Side-chain swaps in a minibinder against a CENP-V/GFA domain protein

A surface crowded with carboxylates is awkward to bind, because covering them strips away water that the partner must replace with polar contacts of its own. The site considered here, on a CENP-V/GFA domain-containing protein from Alphaproteobacteria, mixes such groups with a few basic and nonpolar side chains.

Target sequence: MDKIYEGGCRCGAVRYKVEGAPQIVGLCHCAECRKETGSAFLHYADWPMDRFSVEGRYETYDGRSFCPRCGGTLFHLSEEESRAEIAIASLDAAPSAFTPHREGWIKRRESWLTACPEAEQFKEDPV

Starting binder, 63 residues: MITVLNPQGKPFRLTRRRLRRLIRRLLRRGTPAQVMSLAERLEDPEAREIFFRILAEYRARNQ

Predicted starting complex, target first:
Amino acid sequence: MDKIYEGGCRCGAVRYKVEGAPQIVGLCHCAECRKETGSAFLHYADWPMDRFSVEGRYETYDGRSFCPRCGGTLFHLSEEESRAEIAIASLDAAPSAFTPHREGWIKRRESWLTACPEAEQFKEDPV
Amino acid sequence: MITVLNPQGKPFRLTRRRLRRLIRRLLRRGTPAQVMSLAERLEDPEAREIFFRILAEYRARNQ
């Protein structure tokens, strides 16, 4: 039986679960990720949609889902790709077990951050 | 509106704008295999033209 990871927004109104290992784990330093999180980067991981479940009311802006009560950024769901991308910082457990395998948009990385040692480095998009 | 199939063959109707964002996000967050899977699921000739134009733009930018 695969491990279940739980997370949600700060206020608890939105709760989700993901089951098993993610398909991709990364950091993204792009401008959209910075604006979405209010942070220097997004730490993300993807699960298949059938391994993701959610309860509570969330709202979505251009694919990015958040809690309308407290503002917490949670996930990006793509039914077209059958993928659920989780904002790892919204998981209950910290630190997470999900070490990035890649970093995208490193040309925008803050000068005081260092590269993740084992992550492949991409100036812009990884693909 | 353009019809795009998910990996299980379920249809979704998207505007051209939404299709471009889907493709660009996949280049940003996906794998090469996932990008090629999307290409194979685009049946509409206009959708295929949009996909390959964005891919060409991406390759040119990364030179």

Structures and binding effects alike are computed, not measured. Each candidate is built from and compared with the parent, the best design so far. All swaps are in the binder, and target residues are marked as such.

(1) Note re L to D at position 5, R to K at 17, R to N at 21 and L to I at 22: predicted affinity weakens. In the first helix, N21 hydrogen-bonds to target D62 and H76 but gives up the salt bridges of R21 to target E32 and D62. Binder residues 6 to 8 also lose contacts. Either loss may contribute, and the parent stays.

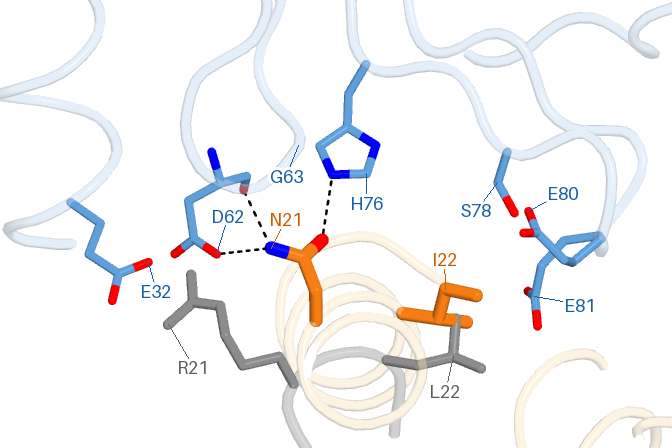
R to N at 21 and L to I at 22 near target E32, D62, H76 and E80, with old side chains gray, new ones orange and target residues blue. Dashes in these pictures mark polar contacts in a single prediction; a bond that most other predictions lack is treated as absent in the text.

(2) As for R to Y at position 18, L to A at 22, L to S at 27 and R to Y at 41, the binder is predicted to bind far worse, with no reliable placement. The swaps shorten side chains lying against target E80 and V127 and remove the charge that R41 pairs with target E81.

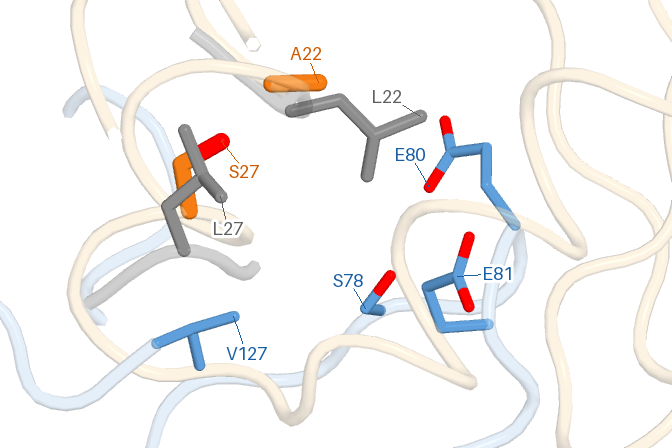
L to S at 27 and L to A at 22, overlaid on the parent near target E80, E81 and V127.

(3) Introduced into the parent, R to E at position 28 produces a large predicted loss in binding and leaves the pose uncertain. From the first helix, R28 rests on target C28 and C30 and bridges to target E32 and D125. A glutamate would probably repel both acids.

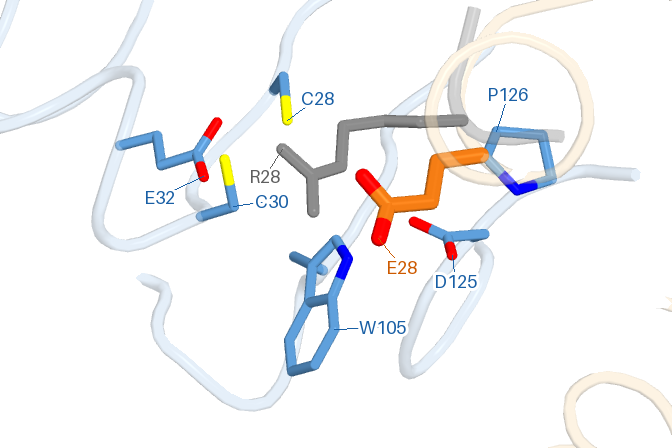
R to E at 28, overlaid on the parent near target C28, C30, E32 and D125.

(4) Note re L to R at position 27: predicted affinity improves, and this candidate becomes the parent. Like leucine, arginine packs against target V127 and keeps a backbone hydrogen bond to it, while neighbouring R28 adds contact with target W105. Extra positive charge may suit the target's acidic tail, although no new salt bridge appears.

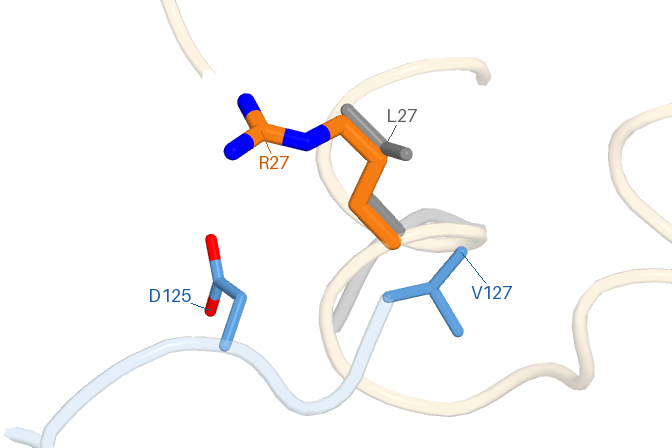
L to R at 27 beside target D125 and V127.

(5) As for R to E at position 18, R to Q at 25, R to Q at 41 and Y to F at 58, modelled binding is much poorer and the placement doubtful. In the parent, R25 engages target H76 and E85, R41 engages target E80 and E81, and Y58 hydrogen-bonds to the target D125 backbone. Losing three positive charges is a plausible cause.

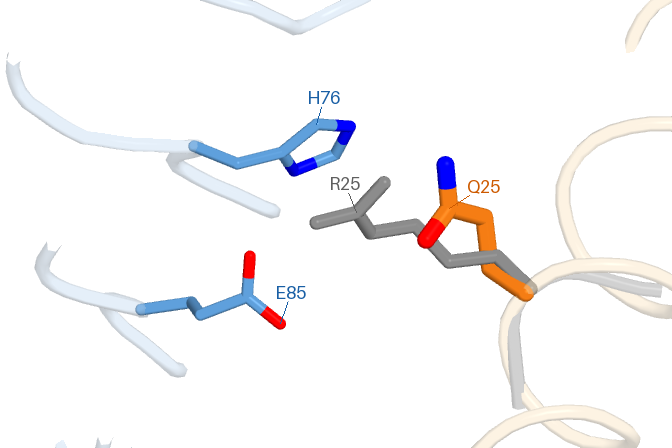
R to Q at 25, overlaid on the parent near target H76 and E85.

(6) Introduced together, L to W at position 14, R to E at 27, R to S at 29 and L to K at 38 produce a large computed loss, without a dependable pose. Serine cannot reproduce the reach of R29 to target Y44 and E85, and E27 would bring negative charge toward the acidic tail.

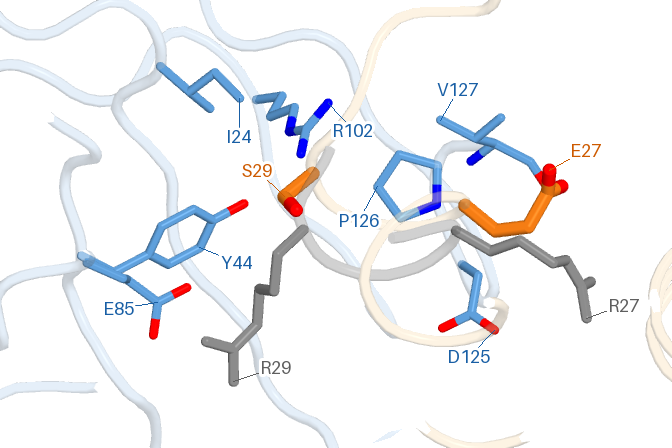
R to S at 29 and R to E at 27, overlaid on the parent near target Y44, E85 and V127.

(7) Note re R to L at position 18, L to I at 22, L to R at 26 and R to G at 28: predicted affinity falls sharply, and no trustworthy complex emerges. L26 no longer offers its nonpolar surface to target E81. Glycine deletes the well-connected R28 side chain and may also loosen the helix.

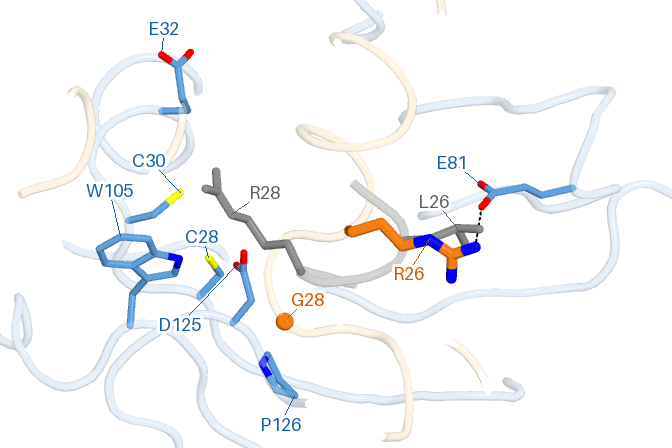
R to G at 28 and L to R at 26 near target C28, E32, E81 and D125.

(8) As for R to T at position 13, R to L at 27, L to F at 38 and F to A at 52, the binder is expected to bind far worse. L27 still touches target V127 but loses the backbone hydrogen bond, and R28 leaves target C28 and W105. F52 has no steady target contact, so any cost of trimming it could lie in the binder's fold.

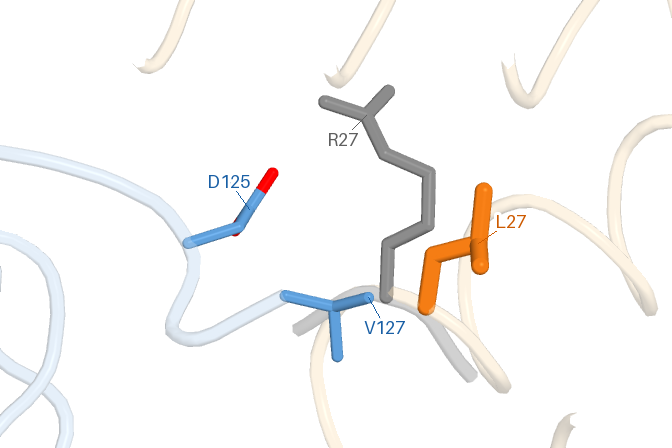
R to L at 27 beside target D125 and V127.

(9) Introduced into the parent, P to K at position 7, F to N at 12, R to T at 41 and Y to I at 58 produce a steep predicted loss and an unresolved pose. P7, F12 and R41 all meet the target's E79 to S82 stretch, while Y58 holds its tail, so two regions may be disturbed at once.

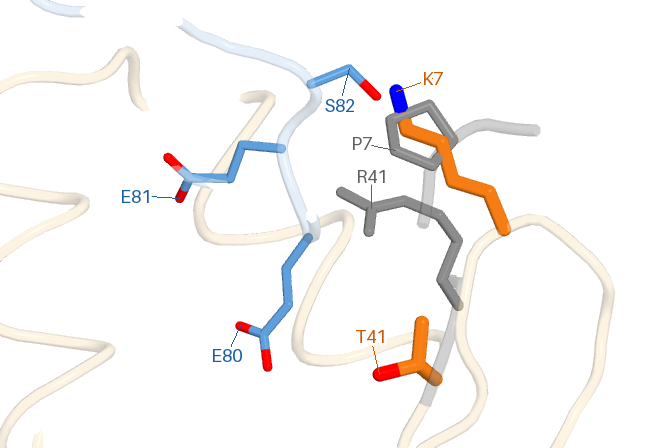
P to K at 7 and R to T at 41 near target E80, E81 and S82.

(10) Note re Q to R at position 34: computed affinity improves, and the swap is carried forward. In the second helix, glutamine only lies against target R83. Arginine also packs on target I24, hydrogen-bonds to target Q23 and forms a salt bridge with target D46. These additions apparently outweigh the like charge of nearby R83 and some lost contact with target D125.

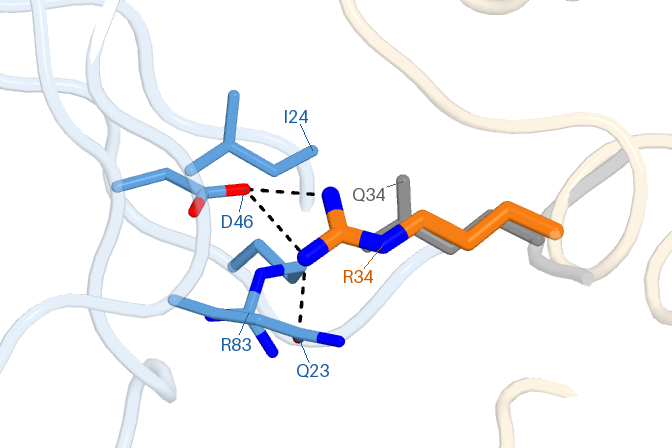
Q to R at 34 among target Q23, I24, D46 and R83.

(11) As for L to V at position 26, T to I at 31, R to K at 34 and R to Q at 41, predicted binding is far worse, with no credible placement. Lysine keeps the charge at 34 but may not span target Q23 and D46. The R41 charge facing target E81 is also gone, so lysine cannot be judged separately.

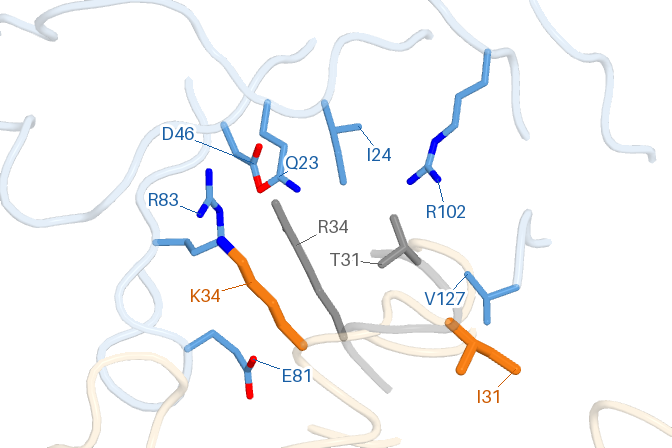
R to K at 34 and T to I at 31, overlaid on the parent near target Q23, I24, D46 and R83.

(12) Introduced together, F to L at position 12, T to S at 15, P to A at 32 and E to T at 43 produce a predicted gain, and all four enter the parent. On the second strand, L12 keeps the packing against target E79 and E80, and nearby K10 gains a salt bridge to E79. A32 only grazes target V127, where proline packed, and positions 15 and 43 make no steady contact. No single swap can take the credit.

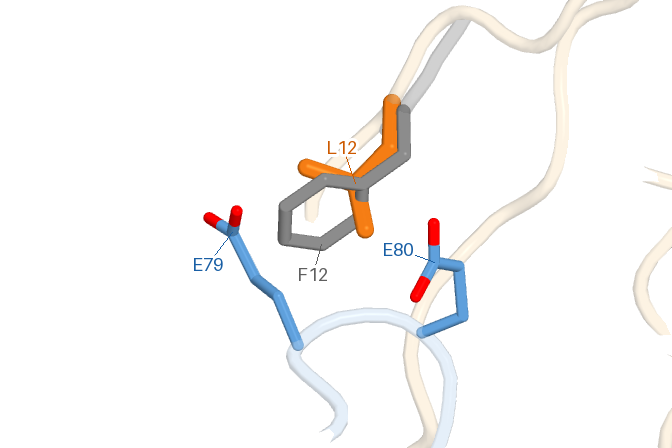
F to L at 12 beside target E79 and E80.

(13) Note re P to R at position 7, R to S at 18, R to L at 27 and T to N at 31: modelled affinity drops greatly, and the binder sits differently. R7 and S18 find hydrogen bonds to target E79 and D62. However, the bridge that R18 now makes to target E80 in the parent disappears, as does the hold of position 27 on target V127.

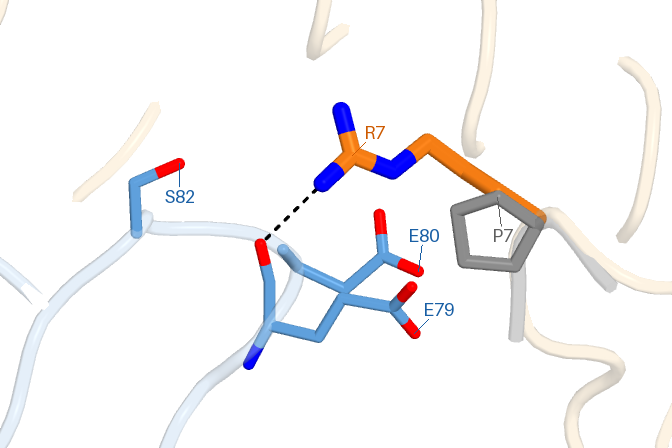
P to R at 7 near target E79, E80 and S82, with the parent overlaid on the candidate's pose.

(14) As for R to V at position 27, the binder is predicted to bind much worse. The hydrogen bonds to target V127 vanish, and R24 and R28 lose contact with target E32 and W105, respectively. Valine is short, uncharged and poorly suited to helices, any of which could unsettle this stretch.

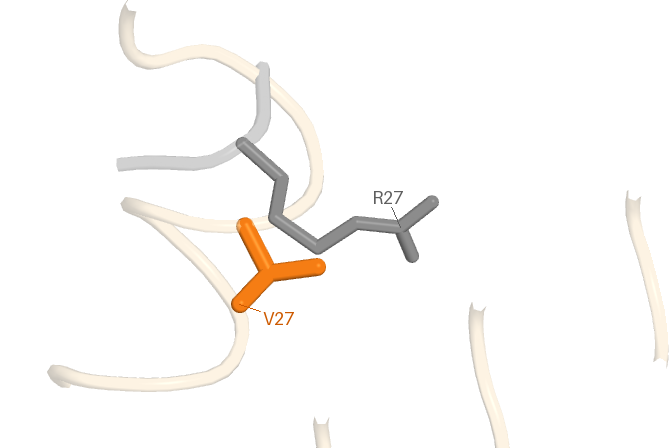
R to V at 27, with the parent overlaid on the candidate's pose and no target residue close enough to draw.

(15) Introduced into the parent, Q to E at position 8 produces no net change in predicted binding and is not retained. Either loop side chain hydrogen-bonds to target S82, suggesting that this contact tolerates a negative charge.

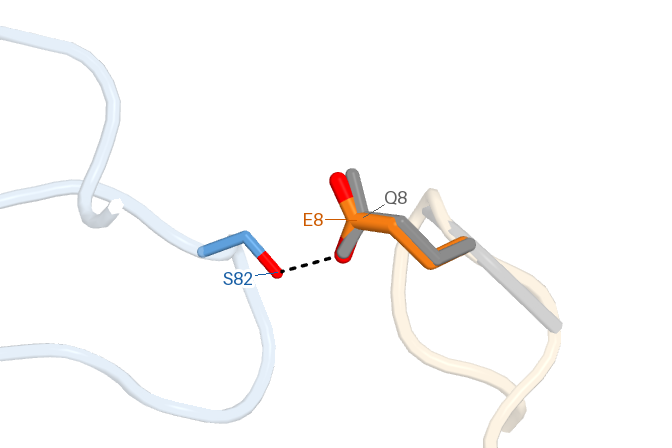
Q to E at 8 beside target S82.

(16) Note re L to Y at position 12, R to L at 27, R to Q at 34 and R to Y at 59: predicted affinity weakens greatly, and the pose shifts. Y12 and Q34 hydrogen-bond to target E80, but position 27 releases target V127 and position 34 leaves target Q23 and D46. Reversing two earlier gains probably contributes.

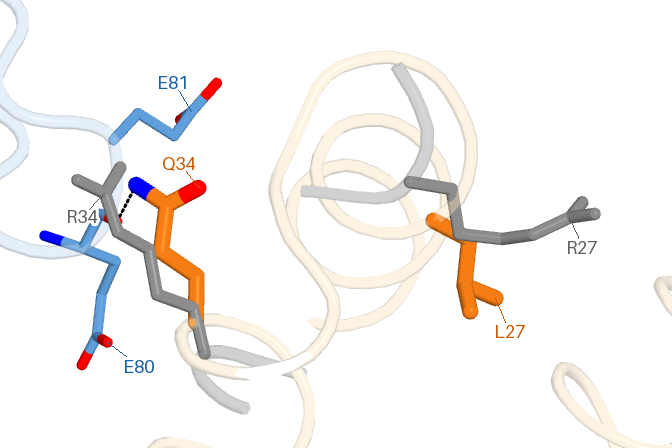
R to Q at 34 and R to L at 27 near target E80 and E81, with the parent overlaid on the candidate's pose.

(17) As for R to Y at position 41, computed binding is far worse and the placement uncertain. From the second helix, R41 hydrogen-bonds to the target E80 backbone and pairs with target E81. Neutral tyrosine cannot form that ion pair, a shortcoming shared by the glutamine and threonine tried here in combinations.

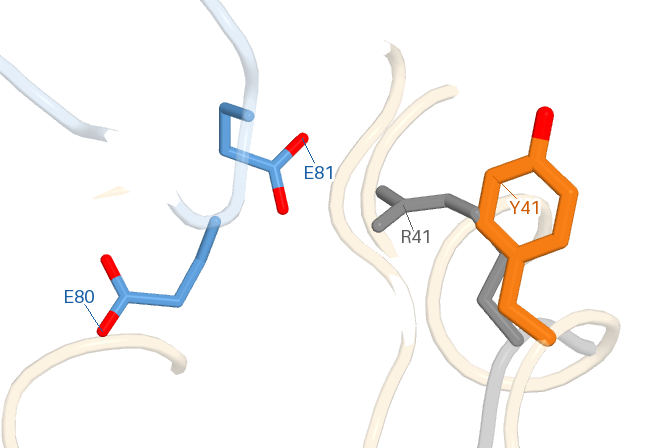
R to Y at 41, overlaid on the parent near target E80 and E81.

(18) Introduced together, L to S at position 22, R to H at 34, L to F at 38 and R to K at 48 produce a large predicted loss. S22 hydrogen-bonds to target E80, and F38 packs against target E80 and E81. H34 contacts target I24 and R83 but misses Q23 and D46, a loss the new contacts may fail to offset.

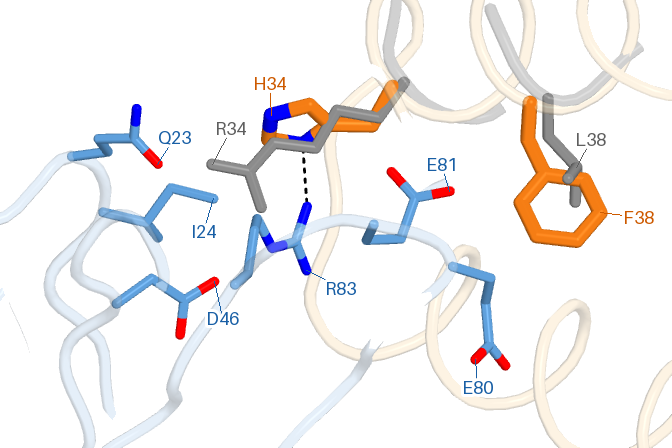
R to H at 34 and L to F at 38 near target Q23, D46, E81 and R83.

The best design is candidate 12, carrying L12, S15, R27, A32, R34 and T43. It is predicted to bind far better than the start, with a confidently modelled interface.

Final sequence: MITVLNPQGKPLRLSRRRLRRLIRRLRRRGTAARVMSLAERLTDPEAREIFFRILAEYRARNQ

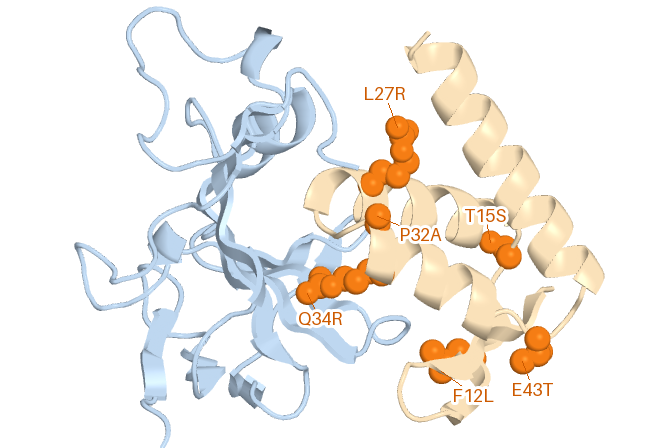
The final complex, with the target pale blue, the binder pale orange and side chains that differ from the start as orange spheres.

For this target, the predictions favor long, positively charged side chains facing its acids. Single swaps support arginine at four binder positions: 27 at the target's terminal V127, 28 between target E32 and D125, 34 reaching target Q23 and D46, and 41 at target E80 and E81. R21, R25 and R29 add bridges to target D62 and E85, and leucines at 12, 22 and 26 pack along target E79 to E81, although these are tested only in combination. Position 8 accepts an amide or an acid. The predictions disfavor an acid at 28, valine at 27, tyrosine at 41 and, more tentatively, trading salt bridges for neutral hydrogen bonds.